The starting design is a 94-residue minibinder that has no settled position on its target, the protein with UniProt accession B1L550. All structures and changes in binding described here are computed, not measured.

The target sequence is: MRLPEELLERARDIHSEAPSHRIKLDRVGSFGLKVPVEFKGFLLLAEADVWVSLPEGRRGVDLSRQVEAIYELSNPPKDPFSLCREAAISLLEKLNYADSSGVSIRFDAPLQDGESLKYYGVEISSIASDEIINKIRVEILGMTACPCTAELIRAYKSSEIAATHTQRSLGILEVSTKAEHPDPDKLASIIERAMSSPLRTYTKRPDEGGLVIRSLSNARLAEDVVREMIHLFLEEFGHLPEDTHILAAVRSMESVHMHDIYAERSFSLDEIRKEISSH

The binder starts as: GTIIVTVEIEKDGKRIRFLYRFTSPEELEKALKEIERIIRMKGADRVRITVEASSEEEAERLADELRELAERLGYDEIEVTREGNRFTVEAERE

The two are predicted to dock like this:
């Protein structure tokens, strides 16, 4: 049932009124939208949030225009990074009373793993005002092996036992920059290479043995995983603007404990370069 | 080398600025396509694109490409300024 459009002449435009309390809002939006994206040849279902700022003199946001902004750009499905940035710009065009807009898009990215696929988490965002700030967060699981226990066991039975505990560890890289979003596959690769070994979708016994041996040969503290992530990040993305901000972190689900271990470092490119060059 | 592209779009007195910073030709091609889509979507009155290329030869080639892009987008006042490996394309329409 469609109501007569003539009613628009008789009804108040609630959104364009001034509010009783003239307070600006930083984020007013539509969250949890389902959007299709095309990522490296895959059609994926992503979840998106869209928002705008709201000035103190405007009572409400035209929420249907927010949803329209991203859905118009998502048909046909396209690259999620282009969608994210273009939608943020479209929001400012469609909602001209806003000083800023934002879009975030979340999806699980496929990664080739031998004959099969594995997946890692990606969340991207773009915030548009008189400039665009782009953020990406990548999360991927890897395997870590404890070097402290390995050394203790070696000292106990130096020629008879090579052992330590291994566990899944979640690696995190988050990048906020004025340049375009870094490639998430490169961020995921940095995280995996910093771990003792990558995780596999499945293994057969000879491959599983090799994975364990690799982990033992590359045992690392959570702290050193983070340091290695930073080192590898600087090699790959040192060309980004100097005010680019990074968070590198690992959460290790230690197999011999009831709790997790966490290590984190946040920095700008300018900051970390000064720190490294002072040594 | 590193290639830096700064884009400034203006419509109805409102301005938005964004940049691309990369090291490969594939990234540049994707950036140019995105820039074209954004300009078509906004319908901008003025566009200013500044490129710092990795060489003078690359700058000359890219300046020609961006002039052609501005022409395809329907701009009728296009000015290209070049100094060494850096150039600016300014395009206007009324």
């Amino acid at each position: 049932m469609r109501l007569p459009e003539e009613l628009l002449e008789r009804a108040r435009d609630i959104h364009s009124e001034a509010p009783s309390h003239r307070i600006k809002l930083d984020r007013v939006g539509s969250f949890g939208l389902k959007v299709p994206v095309e990522f490296k040849g895959f059609l994926l279902l992503a979840e998106a949030d869209v928002w705008v700022s709201l000035p103190e003199g405007r009572r409400g946001v035209d929420l249907s225009r927010q949803v329209e902004a991203i859905y118009e750009l998502s048909n046909p499905p396209k690259d999620p990074f282009s969608l994210c940035r273009e939608a943020a710009i479209s929001l400012l065009e469609k909602l001209n009373y806003a000083d800023s807009s934002g879009v975030s898009i979340r999806f699980d990215a496929p990664l080739q793993d031998g004959e099969s696929l594995k997946y890692y988490g990606v969340e991207i965002s773009s915030i548009a005002s008189d400039e665009i700030i782009n953020k990406i967060r990548v999360e991927i699981l890897g395997m870590t092996a404890c070097p402290c226990t390995a050394e203790l066991i070696r000292a106990y039975k130096s020629s008879e036992i090579a052992a330590t505990h291994t566990q899944r560890s979640l690696g995190i890289l988050e990048v906020s920059t004025k340049a375009e979003h870094p490639d998430p596959d490169k961020l995921a690769s940095i995280i995996e290479r910093a771990m003792s070994s990558p995780l596999r979708t499945y293994t057969k016994r000879p491959d599983e043995g090799g994975l364990v041996i690799r982990s033992l040969s590359n045992a690392r503290l959570a702290e050193d995983v983070v340091r290695e992530m930073i080192h590898l990040f600087l090699e790959e993305f040192g060309h980004l603007p100097e005010d680019t901000h990074i968070l590198a972190a690992v959460r290790s689900m230690e197999s011999v404990h009831m709790h997790d271990i966490y290590a984190e470092r946040s920095f700008s490119l300018d900051e970390i370069r000064k720190e490294i060059s002072s040594h | 080398g590193t290639i830096i592209v700064t884009v400034e779009i203006e419509k109805d007195g409102k301005r938005i600025r964004f940049l691309y910073r990369f090291t490969s030709p594939e990234e540049l091609e994707k950036a140019l396509k995105e820039i074209e889509r954004i300009i078509r979507m906004k319908g901008a009155d003025r566009v200013r694109i500044t490129v710092e290329a990795s060489s003078e030869e690359e700058a000359e080639r890219l300046a020609d490409e961006l002039r052609e892009l501005a022409e395809r987008l329907g701009y009728d006042e296009i000015e290209v300024t070049r100094e060494g490996n850096r150039f600016t394309v300014e395009a206007e329409r009324e």

The first variant combines T2E, in a binder loop, with K42T, in the binder's first helix, and it ranks worse than the starting design. One swap adds a negative charge and the other removes a positive one. Neither design can be placed reliably on the target, so no contacts explain the decline, and the swaps cannot be judged separately. Both are dropped.

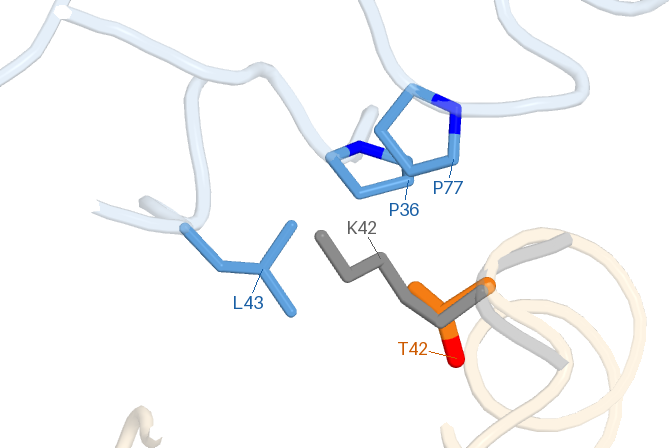
Close-up of K42T with the earlier binder superimposed on the new pose, showing the old side chain in gray, the new one in orange and target residues P36, L43 and P77 in blue. These views use one predicted model apiece and draw its polar contacts as dashes; the text counts only contacts that most of the models share.

R21F, in the binder's second strand, has a negative predicted effect. An aromatic ring replaces a long, positively charged side chain, but the binder's placement stays uncertain and offers no structural explanation. The starting design is retained.

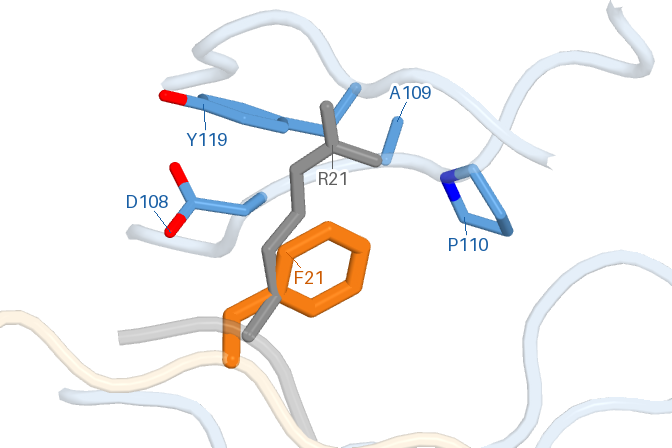
Close-up of R21F with target residues D108, A109, P110 and Y119, the earlier binder superimposed on the new pose.

With M41R, in the binder's first helix, predicted affinity is lower. The swap puts a charge where a flexible hydrophobic side chain was. Once again there is no dependable pose to interpret, and the methionine stays.

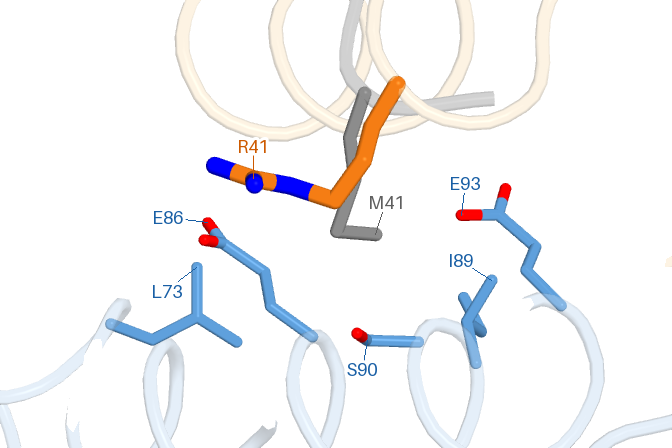
Close-up of M41R with target residues L73, E86, I89, S90 and E93.

The next variant makes K14R and R21V in the second strand and A31I in the first helix. It ranks far better than the starting design, and the binder now takes up a defined position. Binder R14 hydrogen-bonds to the backbone of target loop residues N96 and A98, a role suited to arginine's several hydrogen-bond donors. Binder V21 rests against target A179, H239 and P241 and makes a backbone hydrogen bond to target E180, which binder I31 only grazes.

Valine is compact and favors strand geometry, so it may let the strand lie closer to the target than arginine or phenylalanine allows. The swaps arrive together, however, and none can take the credit alone. All three are carried forward in the best design so far.

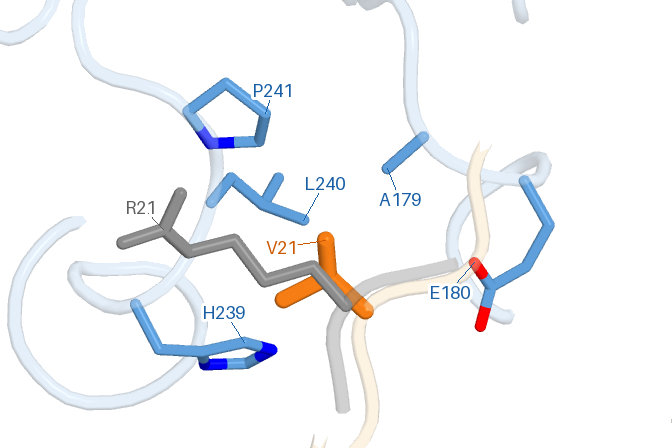
Close-up of R21V with target residues A179, E180, H239, L240 and P241.

T2E, now made alone on this design, is predicted to diminish binding. Threonine and glutamate both just brush target H239, but nearby packing changes: binder V21 loses target H239 and P241, and binder T23 also loses H239. A new hydrogen bond from binder R14 to the backbone of target L92 apparently does not compensate. The glutamate may unsettle the patch around H239 indirectly, and it is not kept.

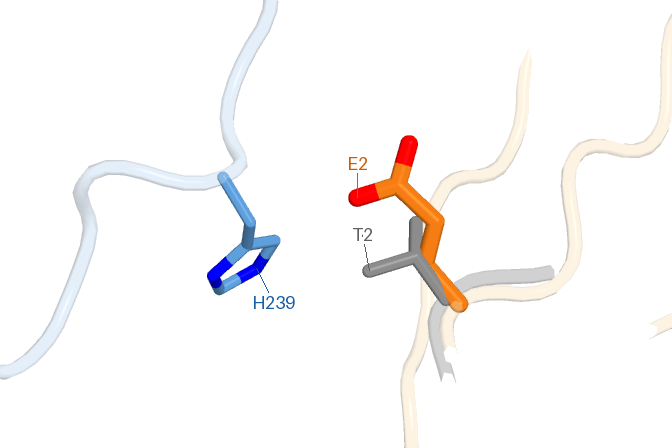
Close-up of T2E with target residue H239.

R15Y, in the second strand, gives much lower predicted affinity. Its direct contacts do not explain this, since either side chain only skims target S129 and D130. Elsewhere, binder I16 gains packing against target I89, while binder V21 parts from target H239 and P241 and binder K30 loses its salt bridge to target D79. Such scattered changes suggest a shift in how the whole binder sits. R15 is retained.

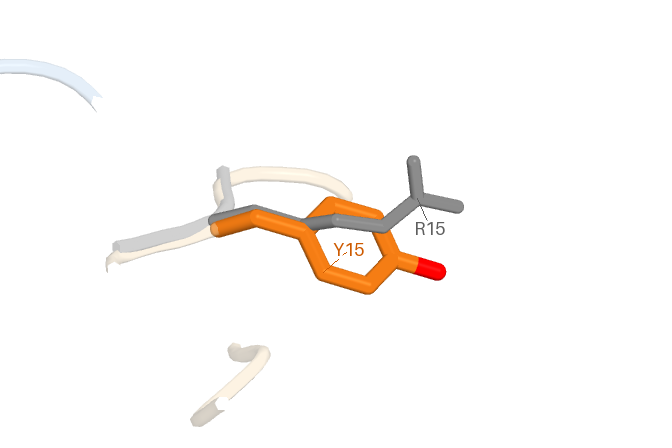
Close-up of R15Y, with no target residue near enough to be drawn.

Pairing I4R, in the first strand, with M41L leaves predicted affinity essentially unchanged. Binder I4 has no consistent contact with the target, and R4 scarcely reaches target H239. Binder M41 lies against target helix residues L73, E86, I89 and S90, of which the shorter leucine keeps L73 and E86. Binder K42 gains packing against target E93, but binder K11 loses its salt bridge to that residue, and binder L19 and V21 lose target K178 and P241, respectively. These losses seem to be tolerated or offset, and the variant is set aside.

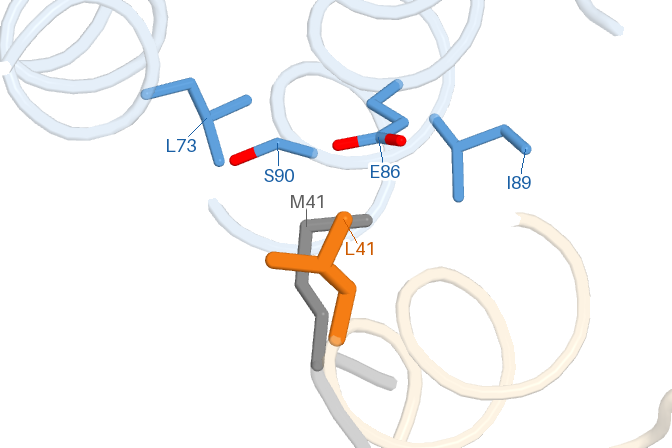
Close-up of M41L with target residues L73, E86, I89 and S90.

E27K, M41L and K42F, all in the first helix, are together predicted to boost binding greatly. Binder E27 sits close to the like charge of target E180, and lysine turns that repulsion into a salt bridge. Binder F42 gives up the lysine's salt bridge with target E93 and instead packs against target I89 and E93, plausibly covering nonpolar helix surface with its ring. Binder L41 again contacts target L73 and E86, and binder R14 gains packing against target L92.

Because M41L brings no gain alongside I4R, the other two swaps are the likelier sources of the improvement, although neither is isolated. This variant becomes the best design so far.

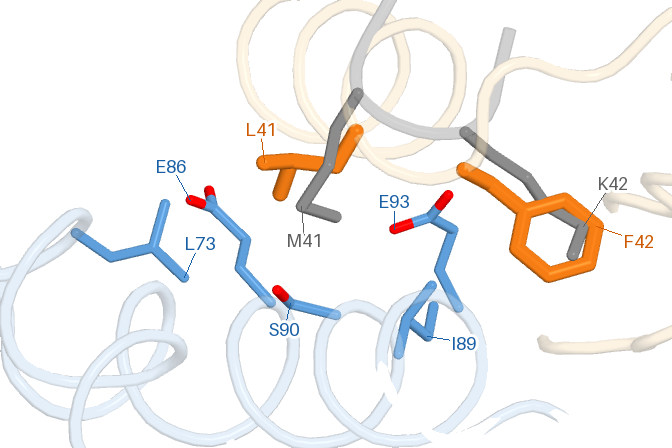
Close-up of M41L and K42F with target residues L73, E86, I89, S90 and E93.

The predicted effect of L19M, in the second strand, is neutral. Leucine lies against target K178 and A179, whereas methionine keeps K178 and reaches P241 instead of A179. Binder F18 also loses its packing against target I89. One hydrophobic arrangement seems about as good as the other, and the swap is not adopted.

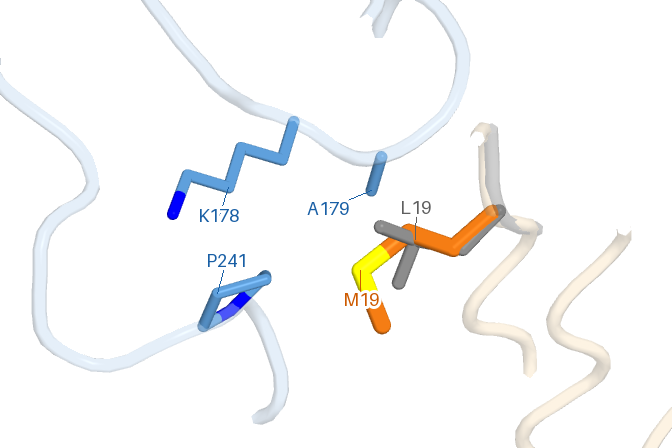
Close-up of L19M with target residues K178, A179 and P241.

L19F likewise ranks about level with the best design so far. The ring holds on to target K178 but not A179. Binder R14 gains a hydrogen bond to the backbone of target L92, while binder F18 loses target I89 and binder K27 loses its salt bridge to target E180. Position 19 appears to accept hydrophobic side chains of quite different shapes. The design keeps its leucine.

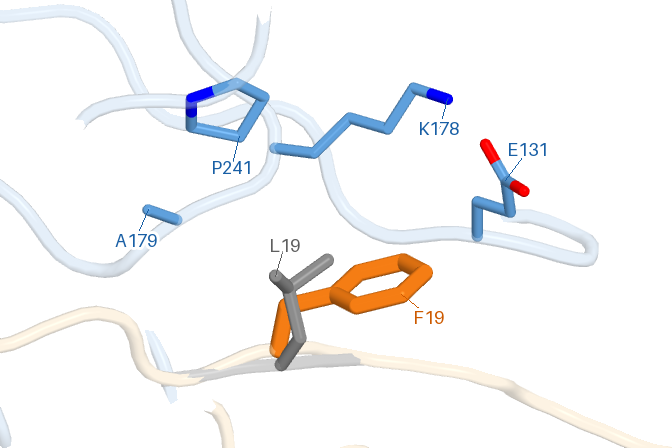
Close-up of L19F with target residues E131, K178, A179 and P241.

Combining T2E, L19M and F42W makes no appreciable difference to predicted binding. Binder position 2 remains at the fringe of target H239, and binder M19 again exchanges target A179 for P241. The larger W42 adds target L92 to the phenylalanine's contacts with I89 and E93. Meanwhile, binder F18 and I38 lose packing against target I89 and E86, respectively, and the binder's K27 salt bridge disappears. Tryptophan might be offsetting a cost of T2E, but this combination cannot establish that. It is not carried forward.

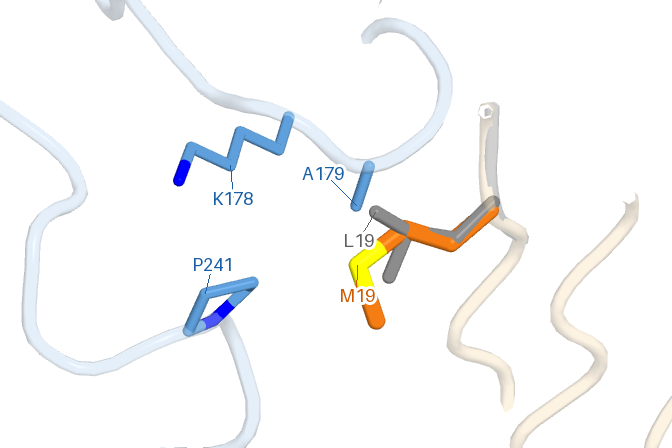
Close-up of L19M with target residues K178, A179 and P241.

With F22I, in the second strand, predicted affinity holds steady. Both side chains make only glancing contact with target E180, so removing the ring probably sacrifices little at the interface. The salt bridge from binder K27 to E180 is again lost without an evident penalty, which suggests that any benefit of E27K owes more to removing repulsion than to forming an ion pair. The best design so far is unchanged.

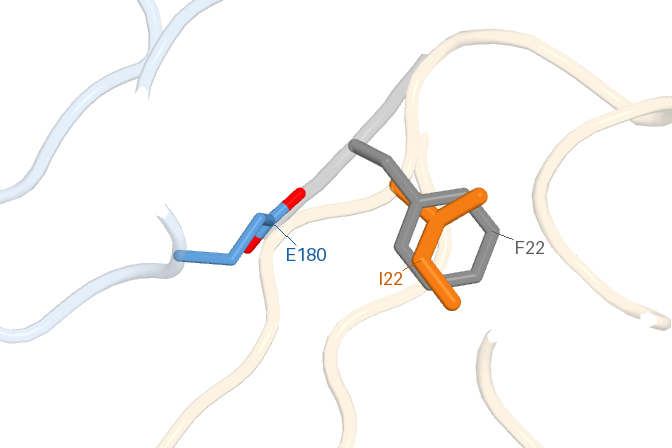
Close-up of F22I with target residue E180.

L19M and F22I are next joined by E65K, in the binder's second helix, and the predicted effect is slightly positive. Binder M19 lies against target K178 and P241 where leucine met K178 and A179, and binder I22 stays marginal to target E180. Binder F18 loses target I89, and K27 loses its salt bridge. Neither glutamate nor lysine at binder position 65 makes a lasting target contact, so the contacts do not account for the small gain. It could reflect overall charge or the combination of swaps. All three are kept.

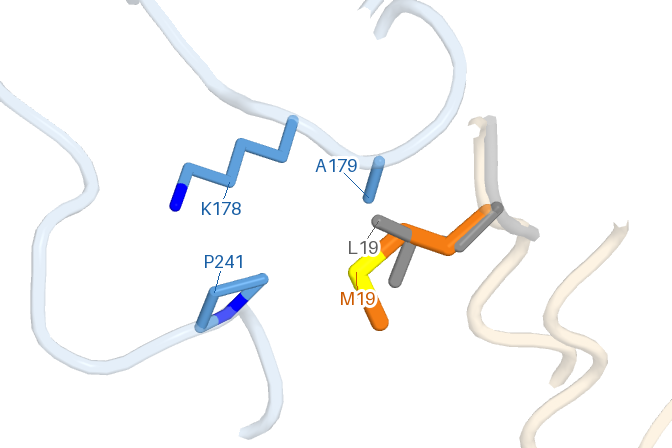
Close-up of L19M with target residues K178, A179 and P241.

A variant with I16Y, V21L and F42N ranks far worse than this updated design, and its position on the target becomes uncertain. Before the swaps, binder I16 packs against target I89 and I132, and binder F42 also covers I89. Binder V21 meets target A179 and H239 while making its backbone hydrogen bond to E180. Tyrosine may be too bulky, leucine may fit the strand less well, and asparagine offers little nonpolar surface. Any of these could be responsible, and all are discarded.

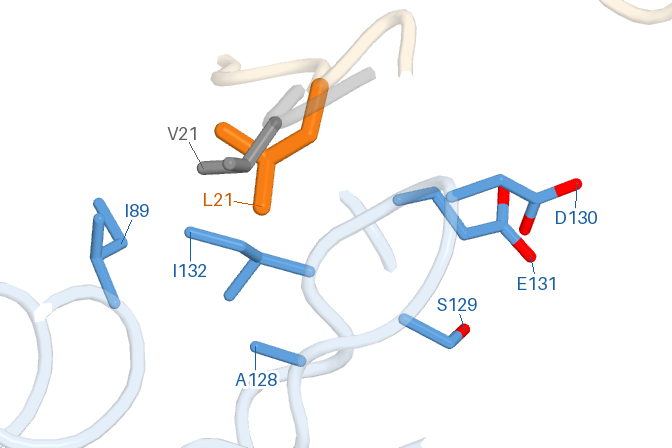
Close-up of V21L with target residues I89, A128, S129, D130, E131 and I132, the earlier binder superimposed on the new pose.

S24D, in a binder loop, has a negligible predicted effect. Neither serine nor aspartate engages the target consistently. Binder R17 gains a salt bridge to target E131 but also approaches the like charge of target K178, and binder R14 loses packing against target L92. These changes may roughly cancel, and the serine stays.

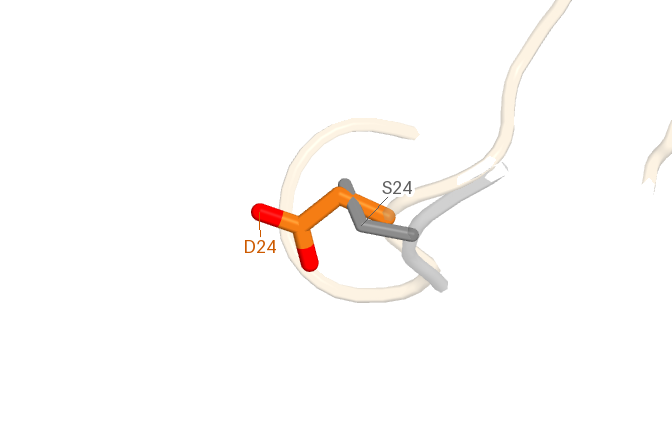
Close-up of S24D, with no target residue near enough to be drawn.

The best design overall carries K14R, L19M, R21V, F22I, E27K, A31I, M41L, K42F and E65K. It ranks far better than the starting design, and its interface is predicted with confidence.

Its sequence is: GTIIVTVEIEKDGRRIRFMYVITSPEKLEKILKEIERIIRLFGADRVRITVEASSEEEAERLADKLRELAERLGYDEIEVTREGNRFTVEAERE

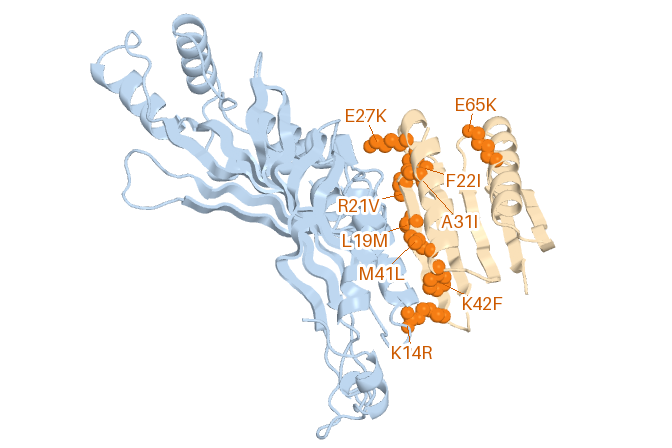
The whole final complex, with the target in pale blue, the binder in pale orange and the side chains that differ from the start as orange spheres.

For this target, the predictions favor a binder that presents a strand and a helix together. Along the strand, the backbone of binder R17 hydrogen-bonds to the backbone of target D130 and I132, while arginine at position 14 reaches the backbone of target L92, N96 and A98. Hydrophobic side chains support this pairing: binder I16 and F18 against target I132, leucine, methionine or phenylalanine at binder position 19 against target K178, and a compact valine at 21 against target A179 and H239.

On the helix, the favored design uses hydrophobic I38 and L41 and an aromatic residue at 42 to cover the target surface around L73, E86 and I89. Complementary charges border this packing, with binder K30, E34 and R37 paired to target D79, R85 and E86, and binder K11, from the first strand, paired to target E93. Binder position 27, near target E180, appears better without a negative charge.

The predictions argue against tyrosine at binder position 15, glutamate introduced alone at 2, and the combination of bulkier residues at 16 and 21 with a small polar one at 42. They favor preserving the close fit of strand and helix, which even a residue at the edge of the interface can apparently disturb.